# Side-chain swaps in a nanobody directed at a HicB family antitoxin

A tryptophan on a helix, with two aspartates a turn or two away, marks the site considered here on the HicB family antitoxin from Macrococcus. Neighbouring strands and loops complete the surface. The binder is a 120-residue nanobody, numbered sequentially rather than by an antibody convention.

Target sequence: MMNNLEYYMSLDYTMNIRTDTDFDQSKYFIATFVELEGLEGTGNTIEAAINDLNDAKENWFKVNIDLNRNIPEPHTSIKNNPTKLTVRLPYTLNQQIEDYMNYEGISKNNAINSLISSGLIREASKRYGISAH

Starting nanobody: QVQLVESGGGLVQPGGSLRLSCAASGFTLSDYYASWVRQAPGEGFEWVSSITPDGAVLDGDSAKGRFTTSRDDAKNTLYLQMSNLQPEDTGVYYCATSDAFRRSGGFDSWGQGTQVTVSS

Folding the sequences together gives this model.
């Protein structure tokens, strides 16, 4: 499935900043996105290089979308993909989760995540048992 | 040995057309991003357009609708076809190469430039 310009412009790519010396011995900054090879922004300040990179990114995405090229997504996008698990719930536990869903006005997925998060916090508190060390 | 030489500049009336050429020698132009950059009197450099190694063209705001960038791989030459020229287009036009798409300084190679003057 092809994504549009708006999708890619919304993604959080990993930025890298470095310096280099121009042919006249002046120093300048180079801003890049780690995941996007072949795209650079430059400037006499870090801010200028970042601004140039962001403007150039739009040009770069447009061309790559028009040419039907694969556009890498950020490493953080991959890290944020949720894990899917299939579990068997006892009848009474499922009823308790549904009661919680209805009380909170949230989806079953959100209810399960909320209850698991609360349980993990409680278990961490028990294991470390100390609050002022 | 590596050289970029621009040509085709000159004096033209408003509304006129010019075709700029940039002949590369000592290296294969299509191995790099190739760009047109211009400098008006008393001003900084402005990115006009670029062409990727595989032939895709990226246009700056000044180029859209008026300028066409192309590359002839057999002649190892970059072109800028300019139409509907206005006094604001006056300046020195440079070709430059880089390993990546860049819109501003830090290019690997530069030509000496060719003067374009638009005036009545």
């Amino acid at each position: 499935m092809m994504n549009n310009l708006e999708y890619y412009m919304s993604l959080d790519y990993t930025m890298n900043i470095r310096t280099d010396t121009d042919f006249d011995q002046s120093k300048y900054f180079i801003a890049t996105f780690v995941e996007l090879e072949g795209l650079e922004g430059t400037g006499n300040t870090i801010e200028a290089a970042i601004n140039d990179l962001n403007d150039a990114k739009e040009n770069w995405f447009k061309v790559n979308i028009d040419l039907n090229r694969n556009i890498p997504e950020p490493h953080t996008s991959i890290k944020n993909n949720p894990t899917k698990l299939t579990v068997r719930l006892p009848y009474t536990l499922n009823q308790q989760i549904e009661d919680y869903m209805n009380y909170e006005g949230i989806s079953k997925n959100n209810a399960i995540n909320s209850l698991i998060s609360s349980g993990l916090i409680r278990e961490a508190s028990k294991r470390y048992g100390i609050s002022a060390h | 040995q590596v050289q970029l030489v621009e040509s085709g500049g000159g004096l033209v009336q408003p509304g006129g057309s010019l075709r700029l050429s940039c002949a590369a020698s000592g290296f294969t132009l299509s191995d790099y991003y190739a760009s047109w950059v211009r400098q008006a009197p008393g001003e900084g450099f402005e990115w006009v357009s670029s062409i990727t190694p595989d032939g895709a063209v990226l246009d700056g705001d000044s180029a859209k609708g008026r300028f066409t960038t192309s590359r002839d791989d057999a002649k190892n030459t970059l072109y800028l076809q300019m139409s509907n020229l206005q006094p604001e287009d006056t300046g020195v036009y440079y070709c430059a190469t880089s390993d990546a798409f860049r819109r501003s300084g830090g290019f690997d190679s530069w030509g000496q430039g060719t003067q374009v003057t638009v005036s009545s």

Structures and outcomes alike are computed, with each swap judged from a predicted interface rather than measured.

Initially, Phe101 of the binder's CDR3 lies against that tryptophan, Trp60, while binder Arg102 and Arg103 meet acidic side chains. In CDR2, Leu58 rests on the helix and Asp54 pairs with target Arg69. Framework Trp47 and Trp110 touch target Asn59 and Phe23, respectively. Every swap is in the binder, and each mutant is compared with the baseline, the best design so far.

## 1. Position 102

Predicted affinity decreases sharply after swapping arginine 102 to glutamine. The arginine forms a salt bridge with target Glu40, hydrogen-bonds to target Tyr28 and lies against target Thr42, despite the nearby positive charge of target Arg18. With the shorter, neutral glutamine, the binder cannot be placed reliably, suggesting that reach and charge matter here.

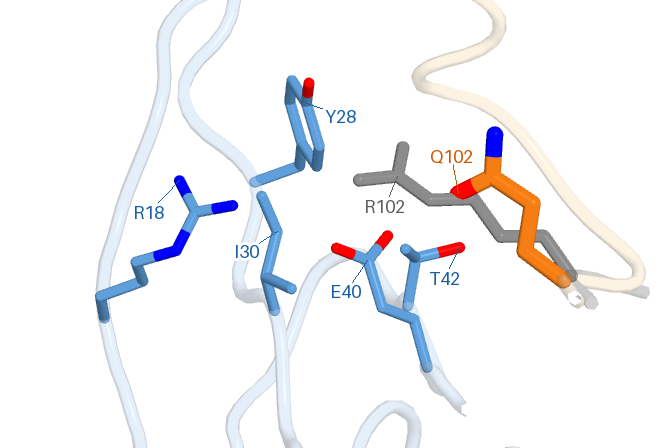
Arginine 102 (gray) to glutamine (orange), with target Arg18, Tyr28, Ile30, Glu40 and Thr42 in blue. Here and below, any dashes link polar atoms that lie close in one sampled model; the description keeps to bonds found in a majority of the models.

## 2. Positions 101 and 105

With phenylalanine 101 to leucine and glycine 105 to alanine, the binder is predicted to underperform the baseline badly. Phe101 sits against target Ala56, Asn59 and Trp60 while its backbone hydrogen-bonds to those of target Gly38 and Glu40; Gly105 only grazes target Thr42. No dependable complex emerges. Lost aromatic packing is a plausible cause, but the swaps are not separated.

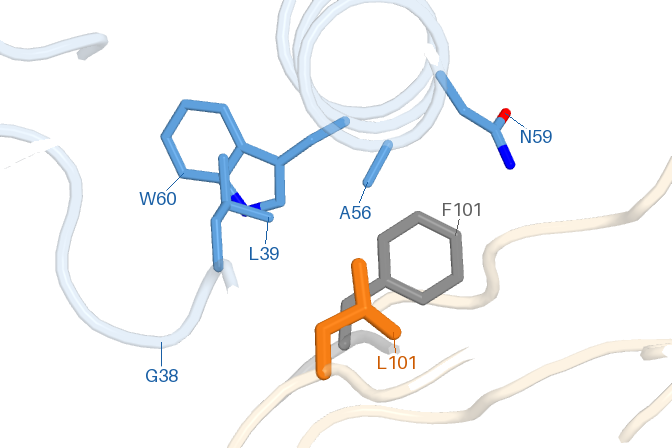
Phenylalanine 101 to leucine, among target Gly38, Leu39, Ala56, Asn59 and Trp60.

## 3. Position 52

With threonine 52 changed to serine, modelled binding rises, and this mutant becomes the baseline. The CDR2 threonine only brushes target Arg69, and serine, one methyl group smaller, makes no lasting target contact. The contacts do not explain the gain.

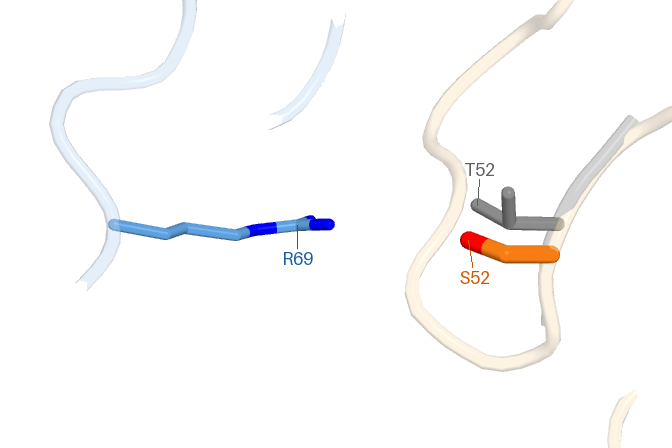
Threonine 52 to serine, near target Arg69.

## 4. Position 52

The serine 52 to glutamine swap is expected to hurt binding, so serine stays. Glutamine reaches toward target Trp60, Asn64 and Arg69 but only skims them. Its extra length may add crowding without useful packing.

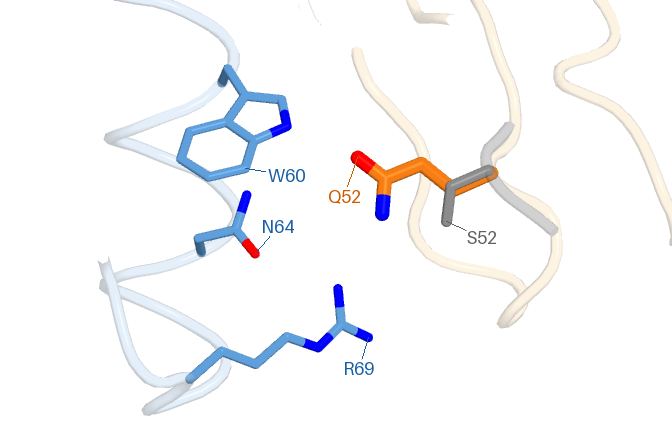
Serine 52 to glutamine, with target Trp60, Asn64 and Arg69.

## 5. Position 59

In predicted binding, the aspartate 59 to histidine mutant is essentially unchanged, and it is not kept. Either residue makes only glancing contact with target Asn59. Binder Lys64 no longer lies near the similarly charged target Lys62, to no evident benefit.

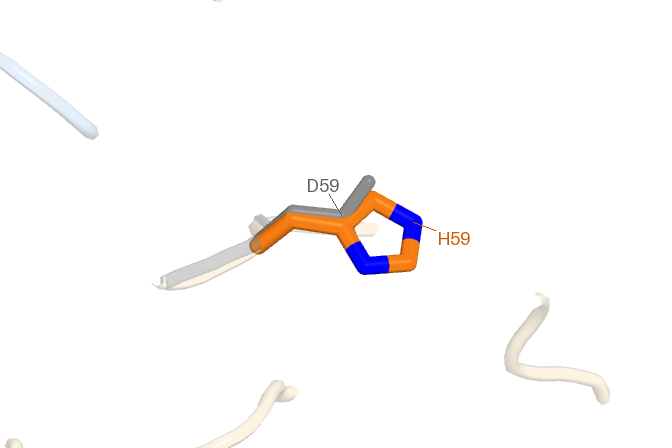
Aspartate 59 to histidine, with no target residue close enough to draw.

## 6. Position 101

Relative to the baseline, the phenylalanine 101 to tyrosine mutant is predicted to bind far worse. Tyrosine preserves the backbone hydrogen bonds and the packing against target Leu39, Ala56 and Trp60, but both it and binder Trp47 lose target Asn59. The added hydroxyl probably fits this recess poorly.

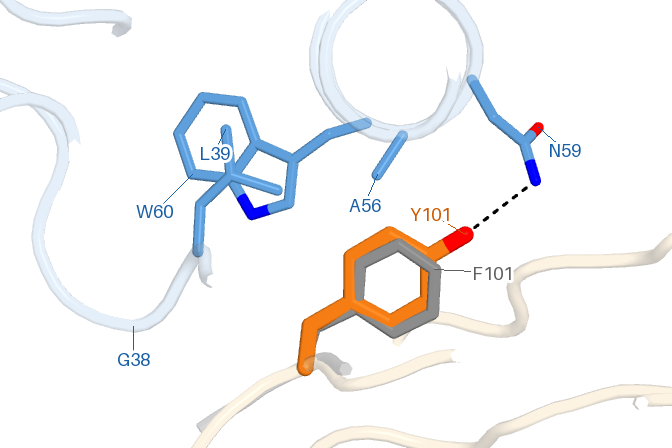
Phenylalanine 101 to tyrosine, among target Gly38, Leu39, Ala56, Asn59 and Trp60.

## 7. Positions 52 and 101

Following serine 52 to aspartate and phenylalanine 101 to tryptophan, computed affinity decreases. Tryptophan retains the phenylalanine's contacts, and the new aspartate forms a salt bridge with target Arg69. Binder Arg103 and Ser104 gain hydrogen bonds to target Asp52, but Arg103 loses its bridge to target Asp55, and binder Trp47 leaves target Asn59. These losses may outweigh the gains, though neither swap can be blamed alone.

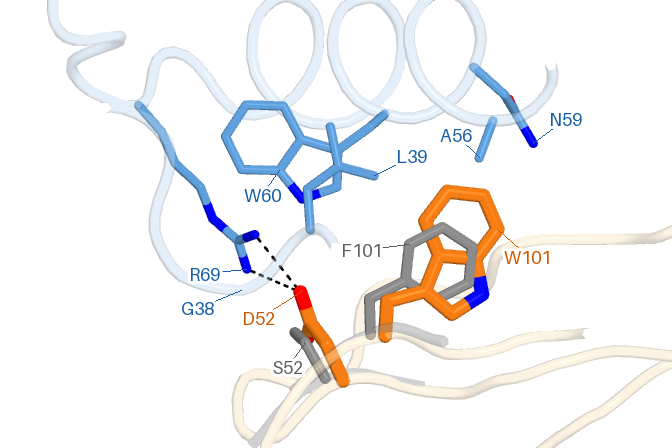
Serine 52 to aspartate and phenylalanine 101 to tryptophan, with target residues including Leu39, Asn59, Trp60 and Arg69.

## 8. Positions 101 and 102

Carrying phenylalanine 101 to tyrosine and arginine 102 to proline, the binder is expected to fall far short of the baseline. Its position on the target becomes uncertain. Tyrosine is already costly alone, and proline presumably compounds this by removing the charge that pairs with target Glu40 and constraining the backbone.

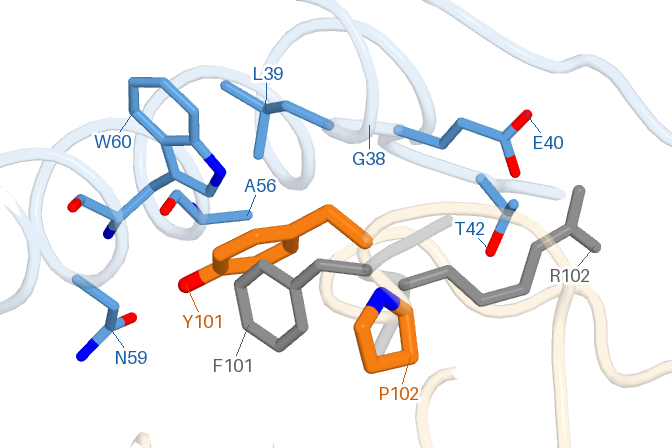
Phenylalanine 101 to tyrosine and arginine 102 to proline, laid onto the earlier design's pose, with target residues including Glu40, Thr42 and Trp60.

## 9. Position 106

With glycine 106 changed to arginine, predicted binding falls. Glycine lightly touches target Asp22 and Tyr28, whereas arginine leans on target Phe23 and makes a backbone hydrogen bond to Tyr28. However, binder Phe101 loses its packing against target Trp60, as does binder Arg102 against target Thr42. Accommodating arginine seems to unseat the rest of CDR3.

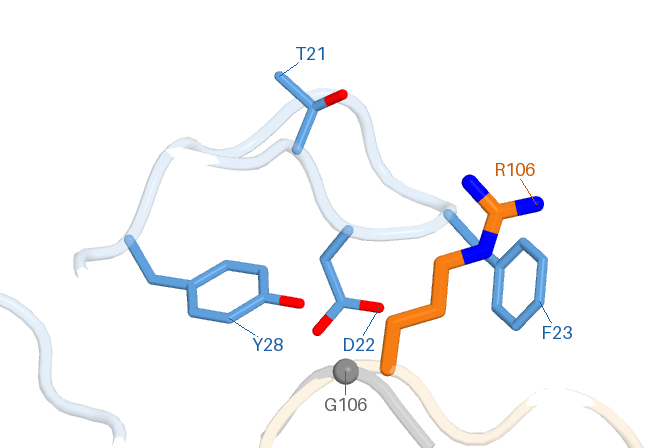
Glycine 106 to arginine, beside target Thr21, Asp22, Phe23 and Tyr28.

## 10. Positions 54 and 103

Swapping aspartate 54 to asparagine and arginine 103 to lysine severely hurts modelled binding. In the baseline, Asp54 forms a salt bridge with target Arg69, and Arg103 bridges target Asp52 and Asp55. The mutant has no trustworthy binding mode. Asparagine lacks the charge, and lysine may span two carboxylates less well than arginine; either could be responsible.

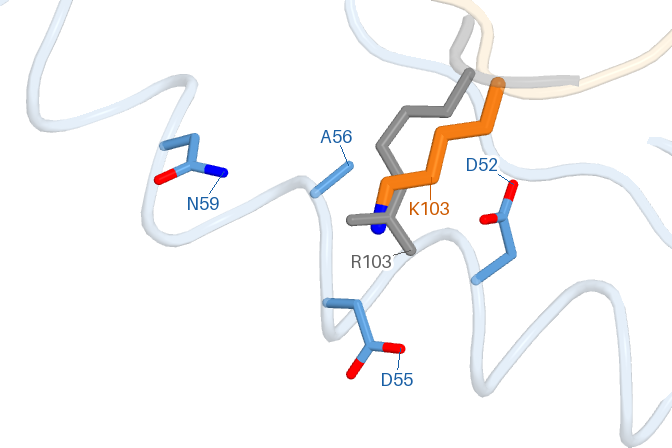
Arginine 103 to lysine, with target Asp52, Asp55, Ala56 and Asn59.

## 11. Positions 58 and 105

The mutant combining leucine 58 to phenylalanine with glycine 105 to tryptophan is improved in predicted binding, and both swaps are carried forward. Phenylalanine covers target Asn59, Trp60 and Val63, as leucine does. Tryptophan spreads over target Asp22, Tyr28, Thr42, Gly43 and Asn44, a surface that glycine leaves almost untouched. Target Asn59 gains a backbone hydrogen bond with binder Asp59 but loses packing from binder Trp47 and Phe101. Greater burial may explain the gain, although each swap's share is unknown.

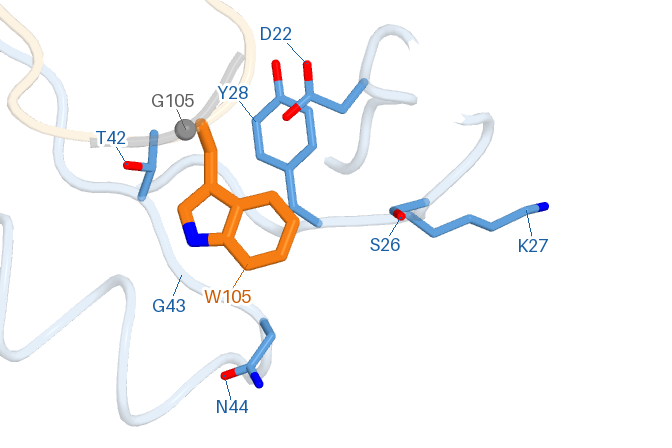
Glycine 105 to tryptophan, with target residues including Asp22, Tyr28, Thr42, Gly43 and Asn44.

## 12. Positions 99 and 105

With aspartate 99 to lysine and tryptophan 105 to leucine, the binder is predicted to outbind the baseline, which it replaces. Leucine keeps target Tyr28, Thr42 and Gly43 while releasing Asp22 and Asn44, and binder Arg103 no longer rests on target Ala56. Neither residue at 99 contacts the target consistently. Leucine may fit more easily, or the charge reversal may suit this acidic region from a distance; the contacts cannot decide.

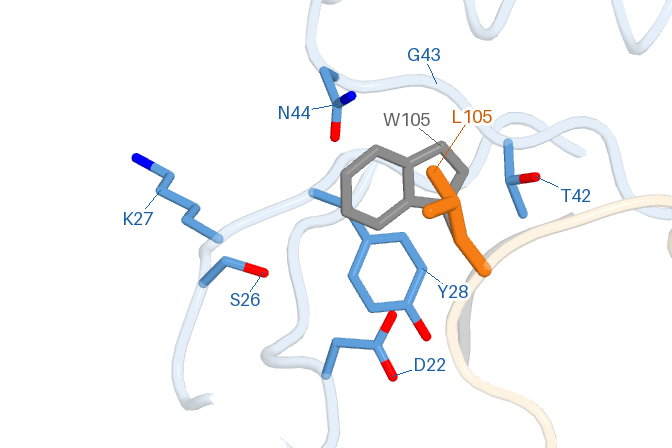
Tryptophan 105 to leucine, with target residues including Asp22, Tyr28, Thr42, Gly43 and Asn44.

## 13. Positions 57 and 59

Relative to the baseline, valine 57 to arginine with aspartate 59 to glutamate is expected to bind about the same, and neither swap is retained. Both residues at 57 merely graze target Val63. Glutamate loses the backbone hydrogen bond to target Asn59, while binder Trp47 and Phe101 regain their packing there, perhaps in compensation.

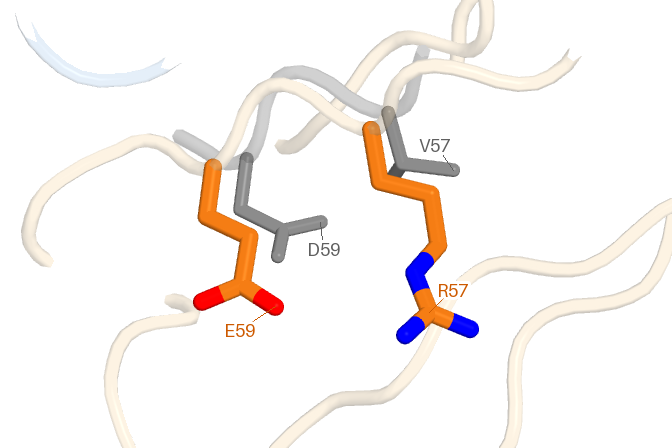
Valine 57 to arginine and aspartate 59 to glutamate, with no target residue near enough to draw.

## 14. Positions 54 and 107

After aspartate 54 to glutamine and phenylalanine 107 to glycine, predicted affinity decreases steeply. Glutamine gives up the salt bridge to target Arg69. Position 107 trades marginal contact with target Phe23 for equally faint contact with Asp22 and Tyr28. Binder Arg102 also loses its hydrogen bond to target Tyr28, and binder Arg103 its bridge to target Asp52. Phe107 may support the shape of CDR3, but this cannot be separated from the lost charge at 54.

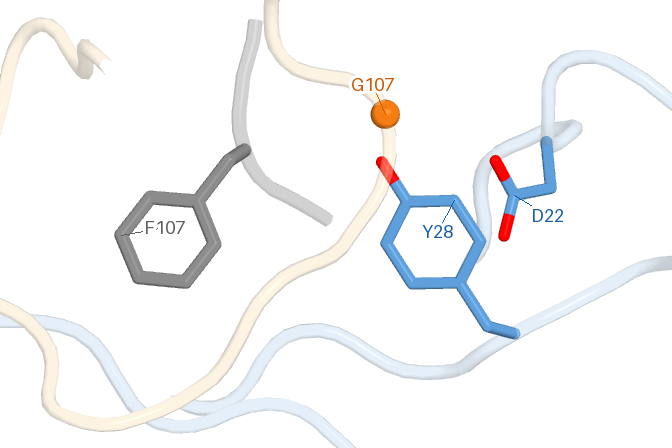
Phenylalanine 107 to glycine, with the old binder laid onto the new pose near target Asp22 and Tyr28.

## 15. Positions 103 and 106

With arginine 103 to asparagine and glycine 106 to arginine, the binder is modelled as greatly underperforming the baseline. Asparagine touches target Ala56 but forfeits the bridges to target Asp52 and Asp55. Arg106 replaces glycine's backbone hydrogen bond to target Asp22 with a salt bridge, and contacts target Tyr28, Thr42 and Asn44. Meanwhile binder Phe101 loses target Leu39, and binder Arg102 its bond to target Tyr28. The new contacts apparently cannot repay these losses.

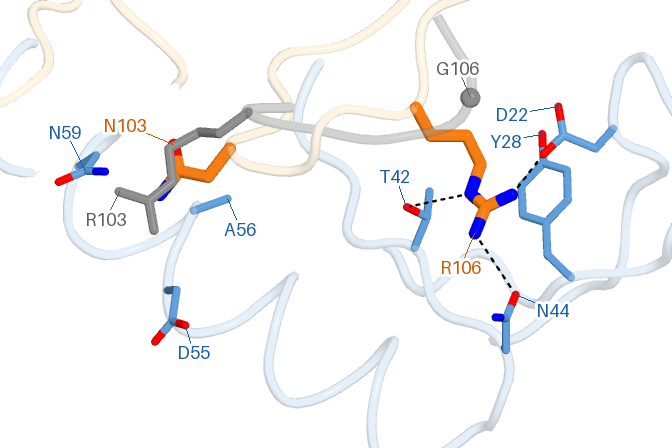
Arginine 103 to asparagine and glycine 106 to arginine, with the old binder laid onto the new pose near target Asp22, Tyr28, Thr42, Asn44, Asp55 and Ala56.

## 16. Positions 52 and 106

With serine 52 to isoleucine and glycine 106 to serine, computed binding falls markedly. In the baseline, Ser52 has no persistent target partner, and the Gly106 backbone hydrogen-bonds to target Asp22. The mutant settles into no convincing arrangement. Bulk at 52 or reduced flexibility at 106 would each fit the earlier mutants.

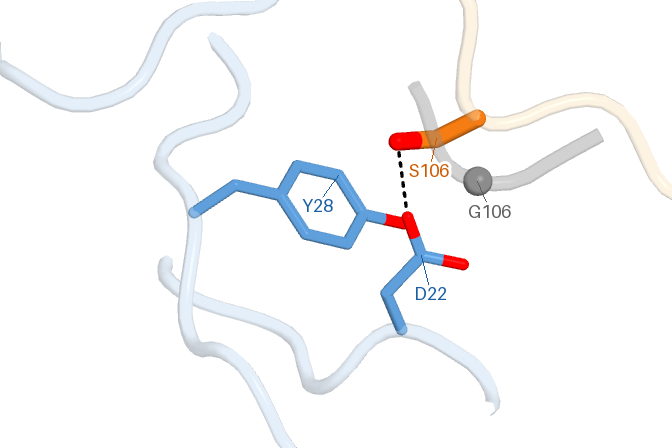
Glycine 106 to serine, beside target Asp22 and Tyr28.

## The resulting design and the target's preferences

The best design is mutant 12, predicted to bind far better than the start. Its net swaps are threonine 52 to serine, leucine 58 to phenylalanine, aspartate 99 to lysine and glycine 105 to leucine. Its interface is modelled with confidence, though real binding is untested.

Final nanobody: QVQLVESGGGLVQPGGSLRLSCAASGFTLSDYYASWVRQAPGEGFEWVSSISPDGAVFDGDSAKGRFTTSRDDAKNTLYLQMSNLQPEDTGVYYCATSKAFRRSLGFDSWGQGTQVTVSS

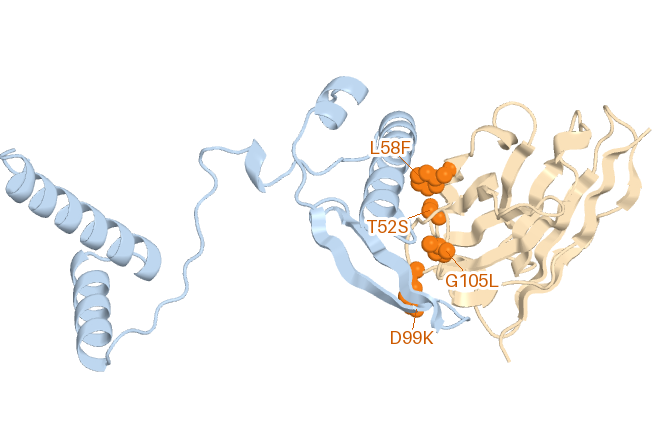
The whole final complex, with the target pale blue, the binder pale orange and side chains that differ from the start as orange spheres.

The predictions favor an interface centred on three consecutive binder residues. Phenylalanine suits 101, fitting against target Leu39, Ala56 and Trp60 while its backbone pairs with target Gly38 and Glu40. Arginine suits 102, reaching target Glu40 and Tyr28, and apparently 103, spanning target Asp52 and Asp55. Support for Arg103 comes only from paired swaps, as it does for binder Asp54 opposite target Arg69.

Around this core, the predictions favor hydrophobic residues at binder positions 58, on the helix, and 105, over target Tyr28, Thr42 and Gly43, together with lysine at 99, although none is tested alone. Small residues fare best at binder positions 52 and 106, serine and glycine respectively, while 57 and 59 tolerate the swaps tried. The predictions disfavor replacing Phe101 even with tyrosine, neutralizing the salt-bridging residues, and adding peripheral contacts at the expense of the central ones.